Mutations in a nanobody against Microbotryum BQ5605_C002g01028

The target was the BQ5605_C002g01028 protein from Microbotryum.

Target sequence (possibly one domain of the protein): MELVSKPSRKVVLDKEELSRFVRGSRVKFVRGLGMGEVALVRSGEATWVEAREAVRKGLGGEVVARVG

Starting nanobody, numbered sequentially along the chain: QVQLQESGGGLVQAGGSLRLSCAASGTISGILLTGWYRQAPGKEREFVATIFSNGFTLYADSVKGRFTISRDNAKNTVYLQMNSLKPEDTAVYYCAVLQLARDSRGSAEVYWGQGTQVTVSS

Predicted structure:
């Protein structure tokens, strides 16, 4: 697994940027999400939502980590 | 902070089975996922499987159908059941967790175990 956001640099994507990211496009120096990968997007203080689900809900957010 | 201990590795014949355990202790709140990774000699560490806090699982293509990840919340332990083992599964297996800090900045950290050796003889 790989951290996308680090304490020194958070990666925050709006809904358009997150949509491109989950489709595999590079966004804000971050490699797009691969076909077999899952990304965690911060949803509130101590919660998360899966990135493709966030896109379906019309949401952006901080991309915490990628797994796959 | 969380501490991880892998166990269950060993030597097994091709076609055999092993079950790895990843026991979490210390500060275990905020764990978003637990994953298994492996590293064979001369190769980079590669993804094997992950179980998420919501119960979803994800597997590398090379292990689908042979490996199963599961969790026992009462024991704070994640398992990797490995069936139909092949010599190419020989590696040191590591568990890792992604843990969300509860501070206002919302930092996340990755913590790794020390690894357990799996050797599959032909």
């Amino acid at each position: 697994m790989e951290l996308v956001s680090k304490p020194s640099r958070k990666v925050v994507l709006d809904k358009e940027e997150l949509s491109r990211f989950v489709r595999g496009s590079r966004v804000k120096f971050v490699r797009g999400l691969g076909m077999g990968e899952v990304a965690l997007v911060r949803s509130g203080e101590a919660t998360w939502v899966e990135a493709r689900e966030a896109v379906r809900k019309g949401l952006g957010g901080e991309v915490v980590a990628r797994v796959g | 902070q969380v501490q991880l201990q892998e166990s269950g590795g060993g030597l097994v014949q091709a076609g055999g089975s092993l079950r790895l355990s990843c026991a979490a202790s210390g500060t275990i709140s905020g764990i978003l996922l637990t994953g298994w990774y492996r590293q064979a000699p001369g190769k980079e560490r590669e993804f094997v499987a992950t179980i998420f806090s919501n119960g979803f699982t994800l597997y590398a293509d090379s292990v689908k159908g042979r490996f199963t990840i599961s969790r026992d919340n009462a024991k704070n332990t994640v398992y990797l059941q490995m069936n139909s083992l092949k010599p190419e599964d020989t590696a040191v297996y590591y568990c890792a967790v992604l843990q969300l800090a509860r501070d206002s900045r919302g930092s996340a950290e990755v913590y790794w175990g020390q690894g357990t050796q799996v050797t599959v003889s032909s």

All structures and effects on binding described here were predicted by computation, and none was measured.

Mutant 1. L100W+R105G changed CDR3 of the starting nanobody, where Leu100 lay against target Arg42 and Ala46, and Arg105 grazed target Lys10. The mutant ranked better and became the running best. Trp100 contacted target Arg42, Trp48 and Val64, Gly105 had no steady partner, and binder Arg102 formed a salt bridge with target Glu45, while binder Leu33 and Phe52 lost some packing. The broad indole may have covered this patch more fully, although neither mutation was tested alone.

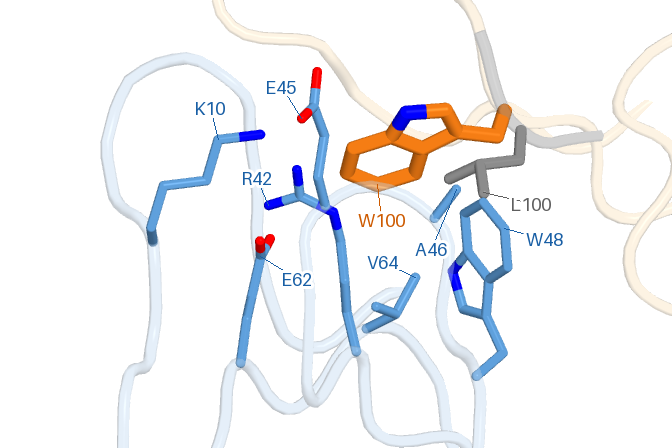
L100W near target Arg42, Trp48 and Val64, with the old side chain gray, the new one orange and target residues blue. In every panel, a dashed line is a polar contact in that particular model; the description keeps to bonds found in a majority of the models.

Mutant 2. W100K+V110R replaced that tryptophan and CDR3 Val110, which rested on target Met1 and Leu3. The pair was predicted to be severely damaging. No reliable complex emerged, possibly because both mutations brought charge to nonpolar contacts, with the lysine also close to the target's positive Arg42.

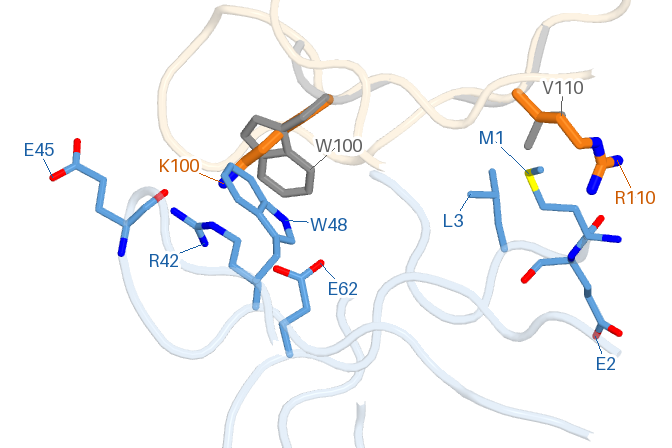
W100K+V110R laid onto the earlier pose, beside target Met1, Leu3, Arg42 and Trp48.

Mutant 3. L98Y altered the CDR3 leucine that touched target Met1 and Ala65. It came out far behind in the prediction, and the nanobody could not be placed with confidence. The space there was probably ill suited to a larger, rigid ring with a polar tip.

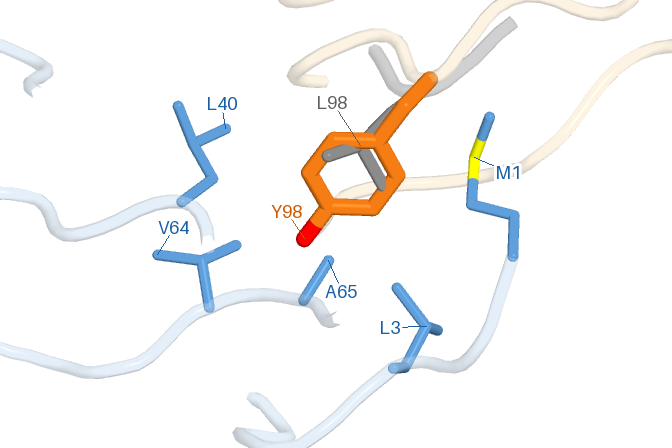
L98Y among target Met1, Leu40 and Ala65.

Mutant 4. W100L+R102E+V110F changed three CDR3 residues: Trp100 by target Arg42, Trp48 and Val64, Arg102 paired with target Glu45, and Val110 by target Met1 and Leu3. It ranked far worse than the running best. Phe110 kept the valine's partners and added target Glu2, but Leu100 only brushed target Arg42, and Glu102 had no stable contact. Losing the indole packing and the salt bridge plausibly outweighed any gain.

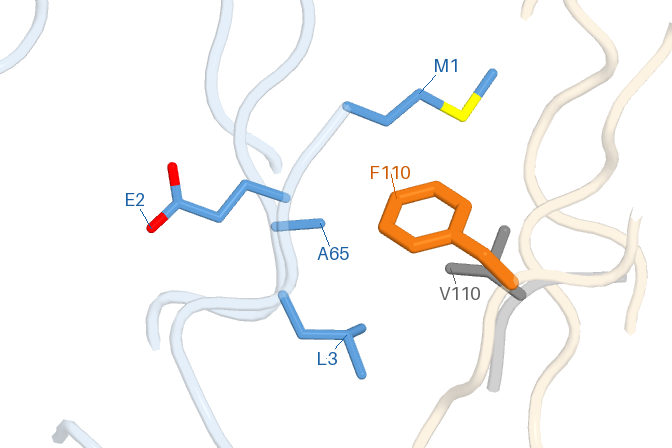
V110F beside target Met1, Glu2 and Leu3.

Mutant 5. A108Q lengthened a CDR3 alanine that lightly touched target Leu3 and Val64. The change was expected to reduce affinity. Gln108 hydrogen-bonded to target Glu62 and leaned on target Val64, but binder Trp100 lost that valine and binder Leu98 lost target Ala65. The new bond seemed to come at the expense of neighboring hydrophobic packing.

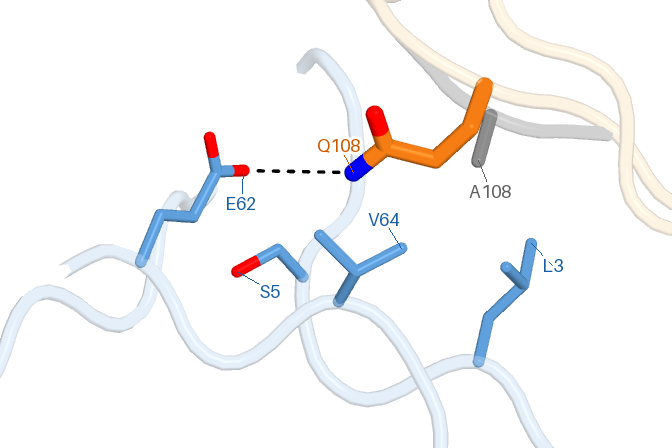
A108Q with target Leu3, Glu62 and Val64.

Mutant 6. L32I exchanged the CDR1 leucine that contacted target Leu40 and Trp48 for its isomer. It came out ahead in the prediction and was carried forward with L100W+R105G. Ile32 retained only target Trp48, but binder Phe52 and Asn54 now also met that ring, and binder Ser53 hydrogen-bonded to it. In this background, the altered branching may have let CDR2 settle closer, offsetting the loss of binder Arg102's salt bridge and binder Gly106's backbone bond to target Lys10.

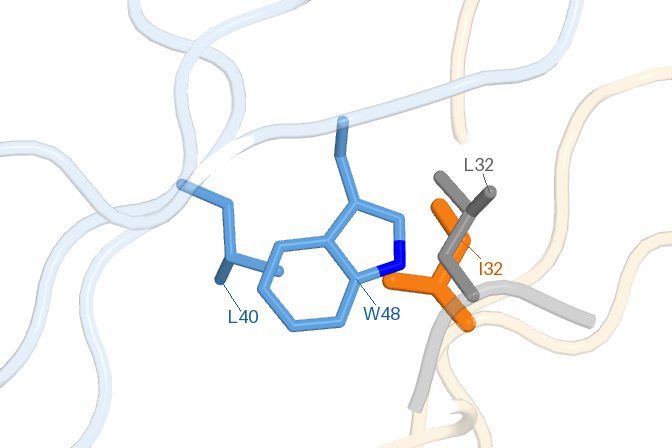
L32I next to target Leu40 and Trp48.

Mutant 7. F52K+G106V+A108S spanned CDR2 and CDR3. Phe52 had covered target Val38, Leu40 and Trp48, the Gly106 backbone had hydrogen-bonded to target Arg42, and Ala108 had skimmed target Leu3 and Val64. The mutant ranked far worse and gave no dependable binding geometry. Lysine on a hydrophobic patch and a branched residue in place of flexible glycine were both plausible causes.

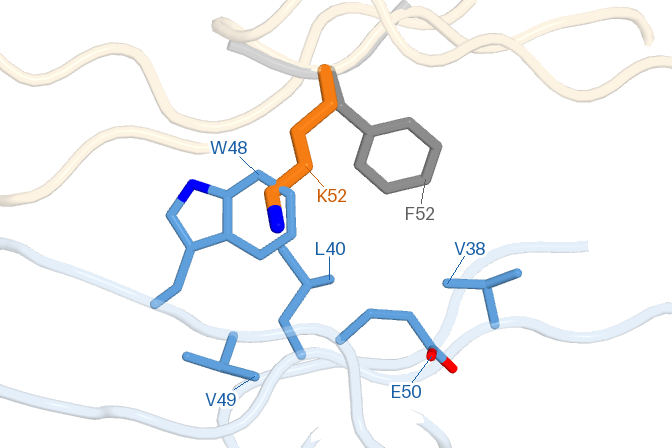
F52K laid onto the earlier pose, near target Val38, Leu40 and Trp48.

Mutant 8. F52I+W100R+G106Q replaced the same phenylalanine and glycine along with Trp100, which by now touched target Arg42, Ala46, Thr47, Trp48 and Val64 and hydrogen-bonded to the Ala46 backbone. A large loss of affinity was predicted. Ile52 kept only target Leu40, Arg100 kept only target Trp48, and the Gln106 backbone bonded to target Lys10 instead of Arg42. Binder Phe56 gained a contact, but Ser53, Asn54 and Leu58 in the same loop lost partners. Removing both aromatic side chains probably left the surface poorly covered.

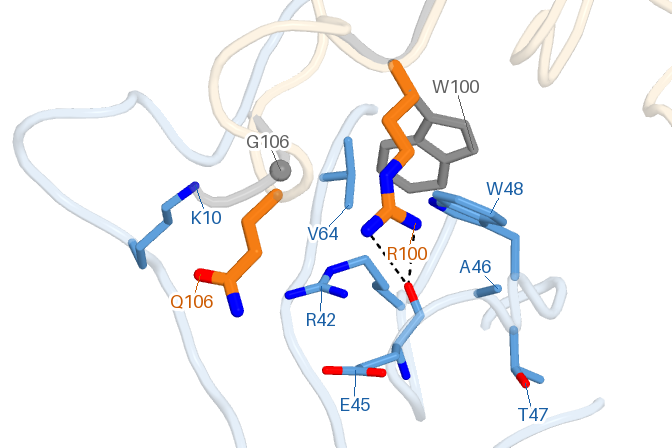
W100R+G106Q with target Lys10, Arg42, Ala46 and Trp48.

Mutant 9. G105W added a large side chain to a CDR3 glycine whose backbone hydrogen-bonded to target Lys10. It was predicted to be tolerated, ranking about level with the running best, and was not kept. Trp105 preserved the bond and reached target Arg42, Gly44 and Glu45. These extra contacts brought no evident benefit, perhaps because so polar a patch offered little to an indole.

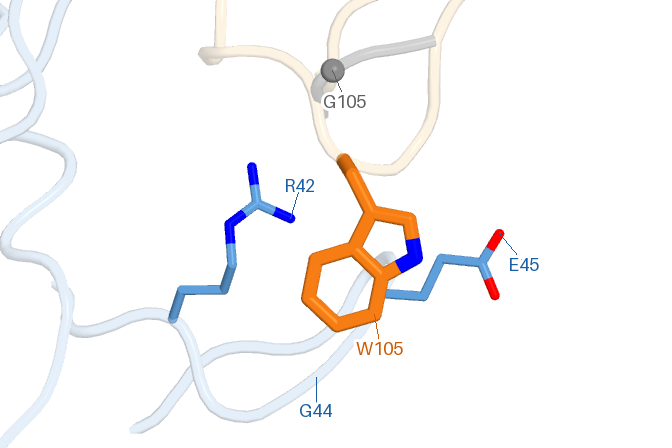
G105W beside target Arg42, Gly44 and Glu45.

Mutant 10. N54M+W100F+A108W changed CDR2 Asn54, which lay against target Trp48, together with the broadly engaged Trp100 and lightly engaged Ala108 in CDR3. The prediction put it far behind. Met54 still met target Trp48, but Phe100 touched only target Glu45 and Ala46, without a hydrogen bond, while Trp108 contacted target Ala46 and Val64. Binder Phe52, Ser53 and Leu58 also lost interactions. Phenylalanine's lack of an indole NH may have mattered, as may crowding at position 108.

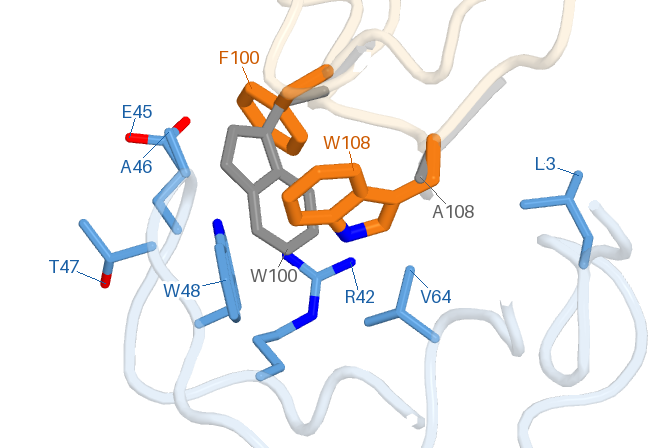
W100F+A108W near target Glu45, Ala46 and Val64.

Mutant 11. A101S+E109D made conservative changes to two CDR3 residues with no lasting target contact. It ranked far worse. Ser101 remained free and Asp109 grazed target Leu3. Binder Arg102 and Gly106 regained their bonds to target Glu45 and Lys10, respectively, while binder Phe52, Ser53 and Asn54 all lost target Trp48. An indirect shift in loop shape was possible, but the mutated residues' own contacts did not explain the result.

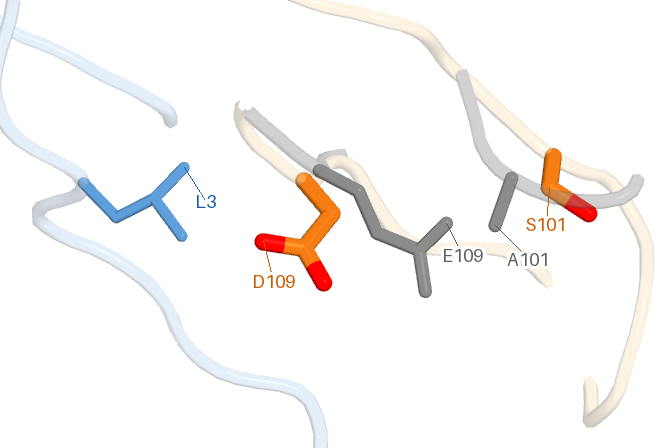
A101S+E109D with target Leu3.

Mutant 12. I32L+Q99K restored leucine where Ile32 touched target Trp48 and replaced CDR3 Gln99, which had no steady partner. The combination was expected to reduce affinity and was dropped. Leu32 recovered target Leu40, Lys99 stayed unengaged, and binder Gly106 bonded to target Lys10, but the CDR2 contacts with target Trp48 disappeared. This largely reversed the changes of mutant 6, suggesting that the reversion contributed.

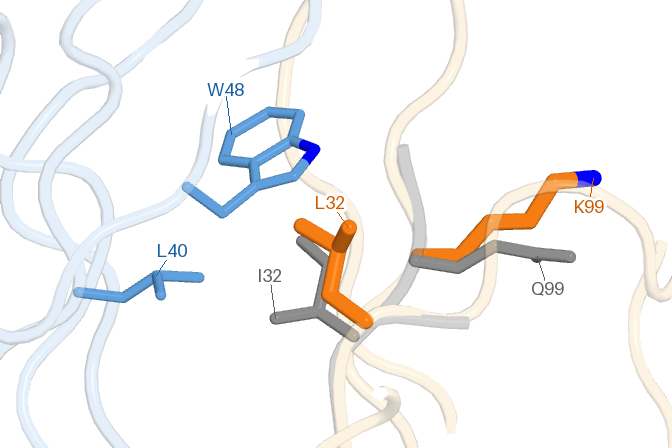
I32L+Q99K with target Leu40 and Trp48.

Mutant 13. F52L+L58F swapped two CDR2 side chains, Phe52 over target Val38, Leu40 and Trp48, and Leu58 over target Val38 and Val67. The ranking was about unchanged, so the running best stood. Leu52 met target Leu40 and Glu50, and Phe58 met target Gly36, Glu37 and Val38. Added packing from binder Leu33 and Phe56 may have balanced the loss of CDR2's hold on target Trp48 and of binder Trp100's hydrogen bond.

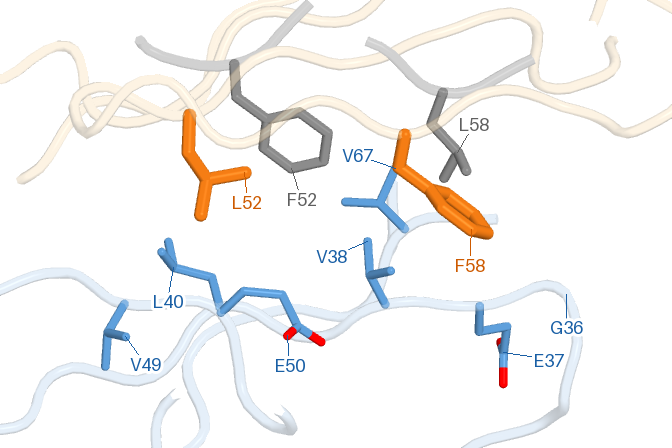
F52L+L58F among target Gly36, Glu37, Val38, Leu40 and Glu50.

Mutant 14. L98E+A108P replaced Leu98, next to target Met1 and Ala65, and Ala108, at the edge of target Leu3 and Val64. It was predicted to be highly damaging, and no trustworthy arrangement of the complex was found. A carboxylate in nonpolar surroundings was probably costly, and proline may also have distorted CDR3.

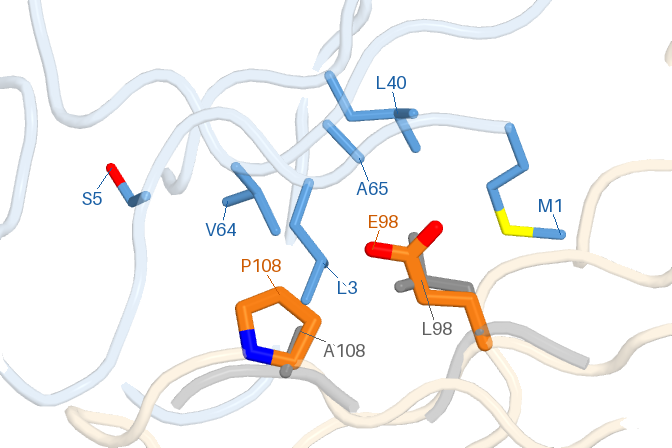
L98E+A108P laid onto the earlier pose, by target Met1, Leu3, Val64 and Ala65.

Mutant 15. A96E+W100V+G106R altered CDR3 at Ala96, which brushed target Met1, at Trp100, with its extensive packing, and at Gly106, which bonded to target Arg42. The mutant fell far behind in the prediction, with its placement unresolved. Valine was unlikely to fill the tryptophan's space, and the new arginine may have been repelled by target Lys10 and Arg42, but the effects could not be separated.

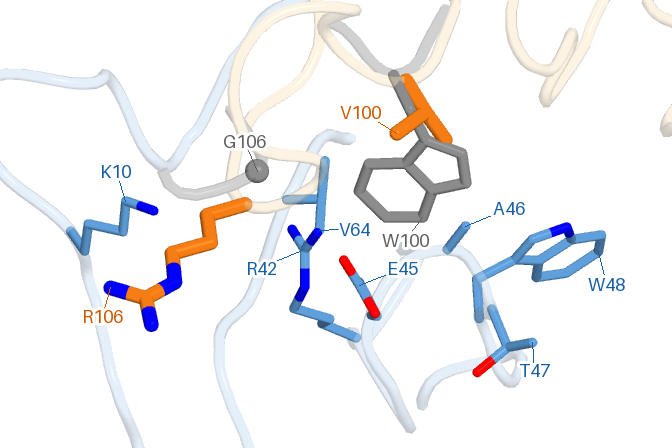
W100V+G106R laid onto the earlier pose, near target Lys10, Arg42, Ala46 and Trp48.

Mutant 16. L98D+G106Y changed the leucine adjoining target Met1 and Ala65 and the glycine bonded to target Arg42. Affinity was expected to fall sharply. There was no credible complex to inspect, though burying a short acidic side chain or forcing a ring into a glycine position could each have been responsible.

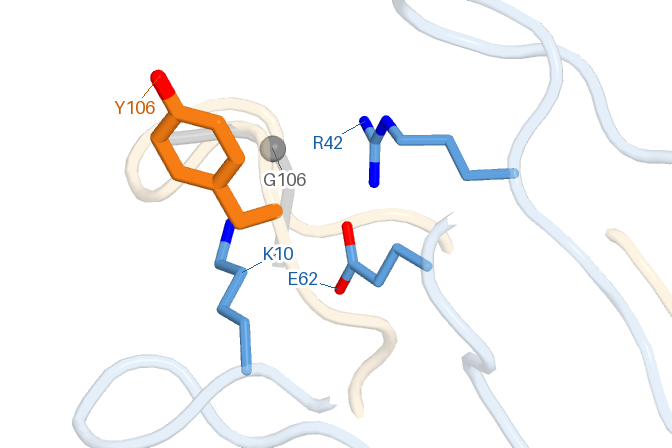
G106Y laid onto the earlier pose, with target Lys10, Arg42 and Glu62.

Mutant 17. I32L+Q99K+S107D combined the mutations of mutant 12 with one at CDR3 Ser107, which rested against target Pro7. It was predicted to be advantageous, and all three mutations entered the running best. Asp107 kept that contact and formed a salt bridge with target Lys10, which lost its bond to the binder's Gly105 backbone. Leu32 touched target Leu40 and Trp48, Lys99 remained free, and this time CDR2 stayed on target Trp48. Since only S107D distinguished this mutant from mutant 12, the gain pointed to the aspartate, probably through its charge pairing.

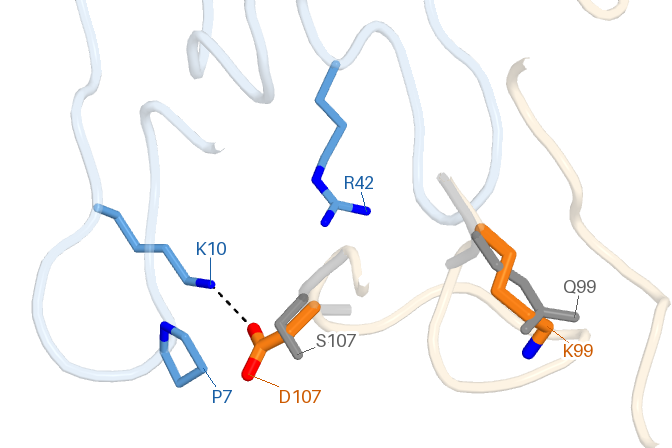
Q99K+S107D with target Pro7, Lys10 and Arg42.

Mutant 18. L32F+N54S enlarged Leu32, which contacted target Leu40 and Trp48, and shortened Asn54, also on target Trp48. It ranked worse than the running best. Phe32 kept both partners, but Ser54 scarcely reached the target tryptophan and binder Ser53 lost its hydrogen bond to it. Binder Ala96 closed on target Met1, while binder Leu98 lost target Ala65. A poorer fit around target Trp48 was the likely cost.

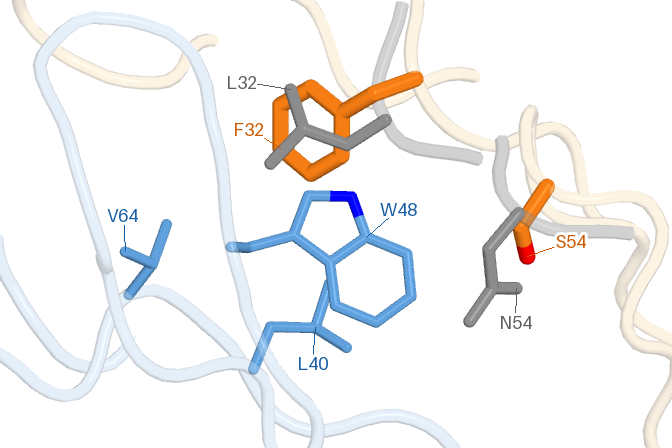
L32F+N54S beside target Leu40 and Trp48.

Mutant 19. L32R+F52D+D103N replaced Leu32 and Phe52, which shared target Leu40 and Trp48, and CDR3 Asp103, which just reached target Ala46. It came out far behind in the prediction. No convincing binding mode remained, most likely because charged side chains now faced the target's hydrophobic strands, although a contribution from D103N could not be excluded.

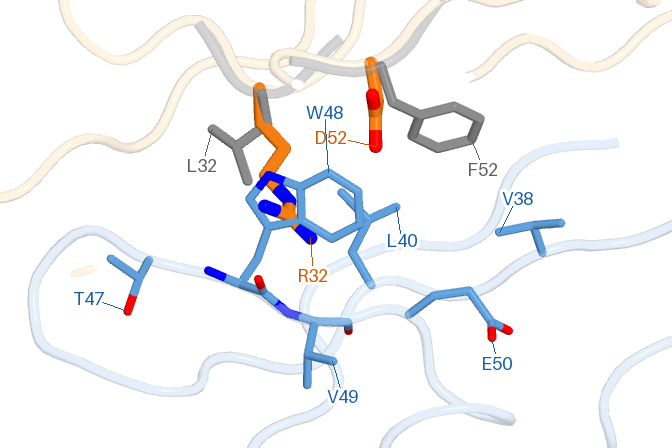
L32R+F52D laid onto the earlier pose, near target Val38, Leu40 and Trp48.

The overall best was mutant 17, which differed from the start by Q99K+L100W+R105G+S107D, with position 32 back at leucine. It ranked far better than the starting nanobody, and its interface was predicted with confidence.

Final sequence: QVQLQESGGGLVQAGGSLRLSCAASGTISGILLTGWYRQAPGKEREFVATIFSNGFTLYADSVKGRFTISRDNAKNTVYLQMNSLKPEDTAVYYCAVLKWARDSGGDAEVYWGQGTQVTVSS

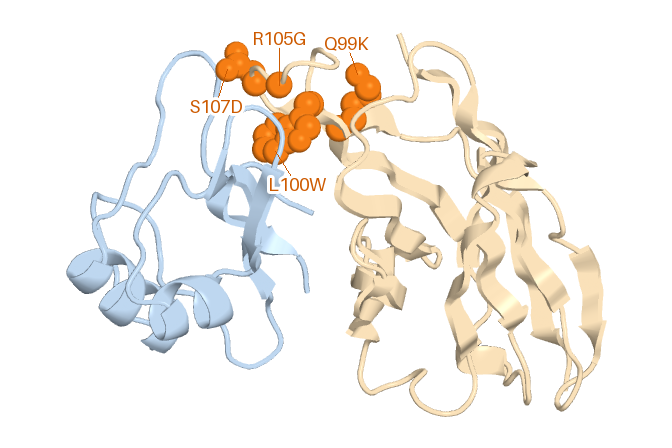
The final complex, with the target pale blue, the binder pale orange and side chains that differ from the start as orange spheres.

The predictions favored a binder that covered the target's hydrophobic surface with closely fitting nonpolar side chains. Binder Leu32, Leu33, Phe47, Phe52 and Leu58 together covered target Val38, Leu40, Trp48 and Val67, with binder Ser53 and Asn54 also engaging the tryptophan. Leucine or isoleucine suited position 32, and swapping the residues at 52 and 58 was tolerated. Binder Leu33, Tyr37, Leu98 and Val110 surrounded target Met1.

In CDR3, the predictions favored leucine at 98, tryptophan at 100 for broad packing and a hydrogen bond to the target backbone, glycine at 106 beside target Arg42, and aspartate at 107 opposite target Lys10. Every mutant that replaced binder Leu98, Trp100 or Gly106 ranked far worse, although only Leu98 was replaced on its own. Position 105 accepted either glycine or tryptophan.

The predictions disfavored tyrosine at 98, glutamine at 108, and combinations that put charge at binder positions 32, 52, 98, 100 or 110. New contacts often failed to help when existing packing was lost, and even conservative changes at the largely unengaged positions 101 and 109 were, together, predicted to be very costly.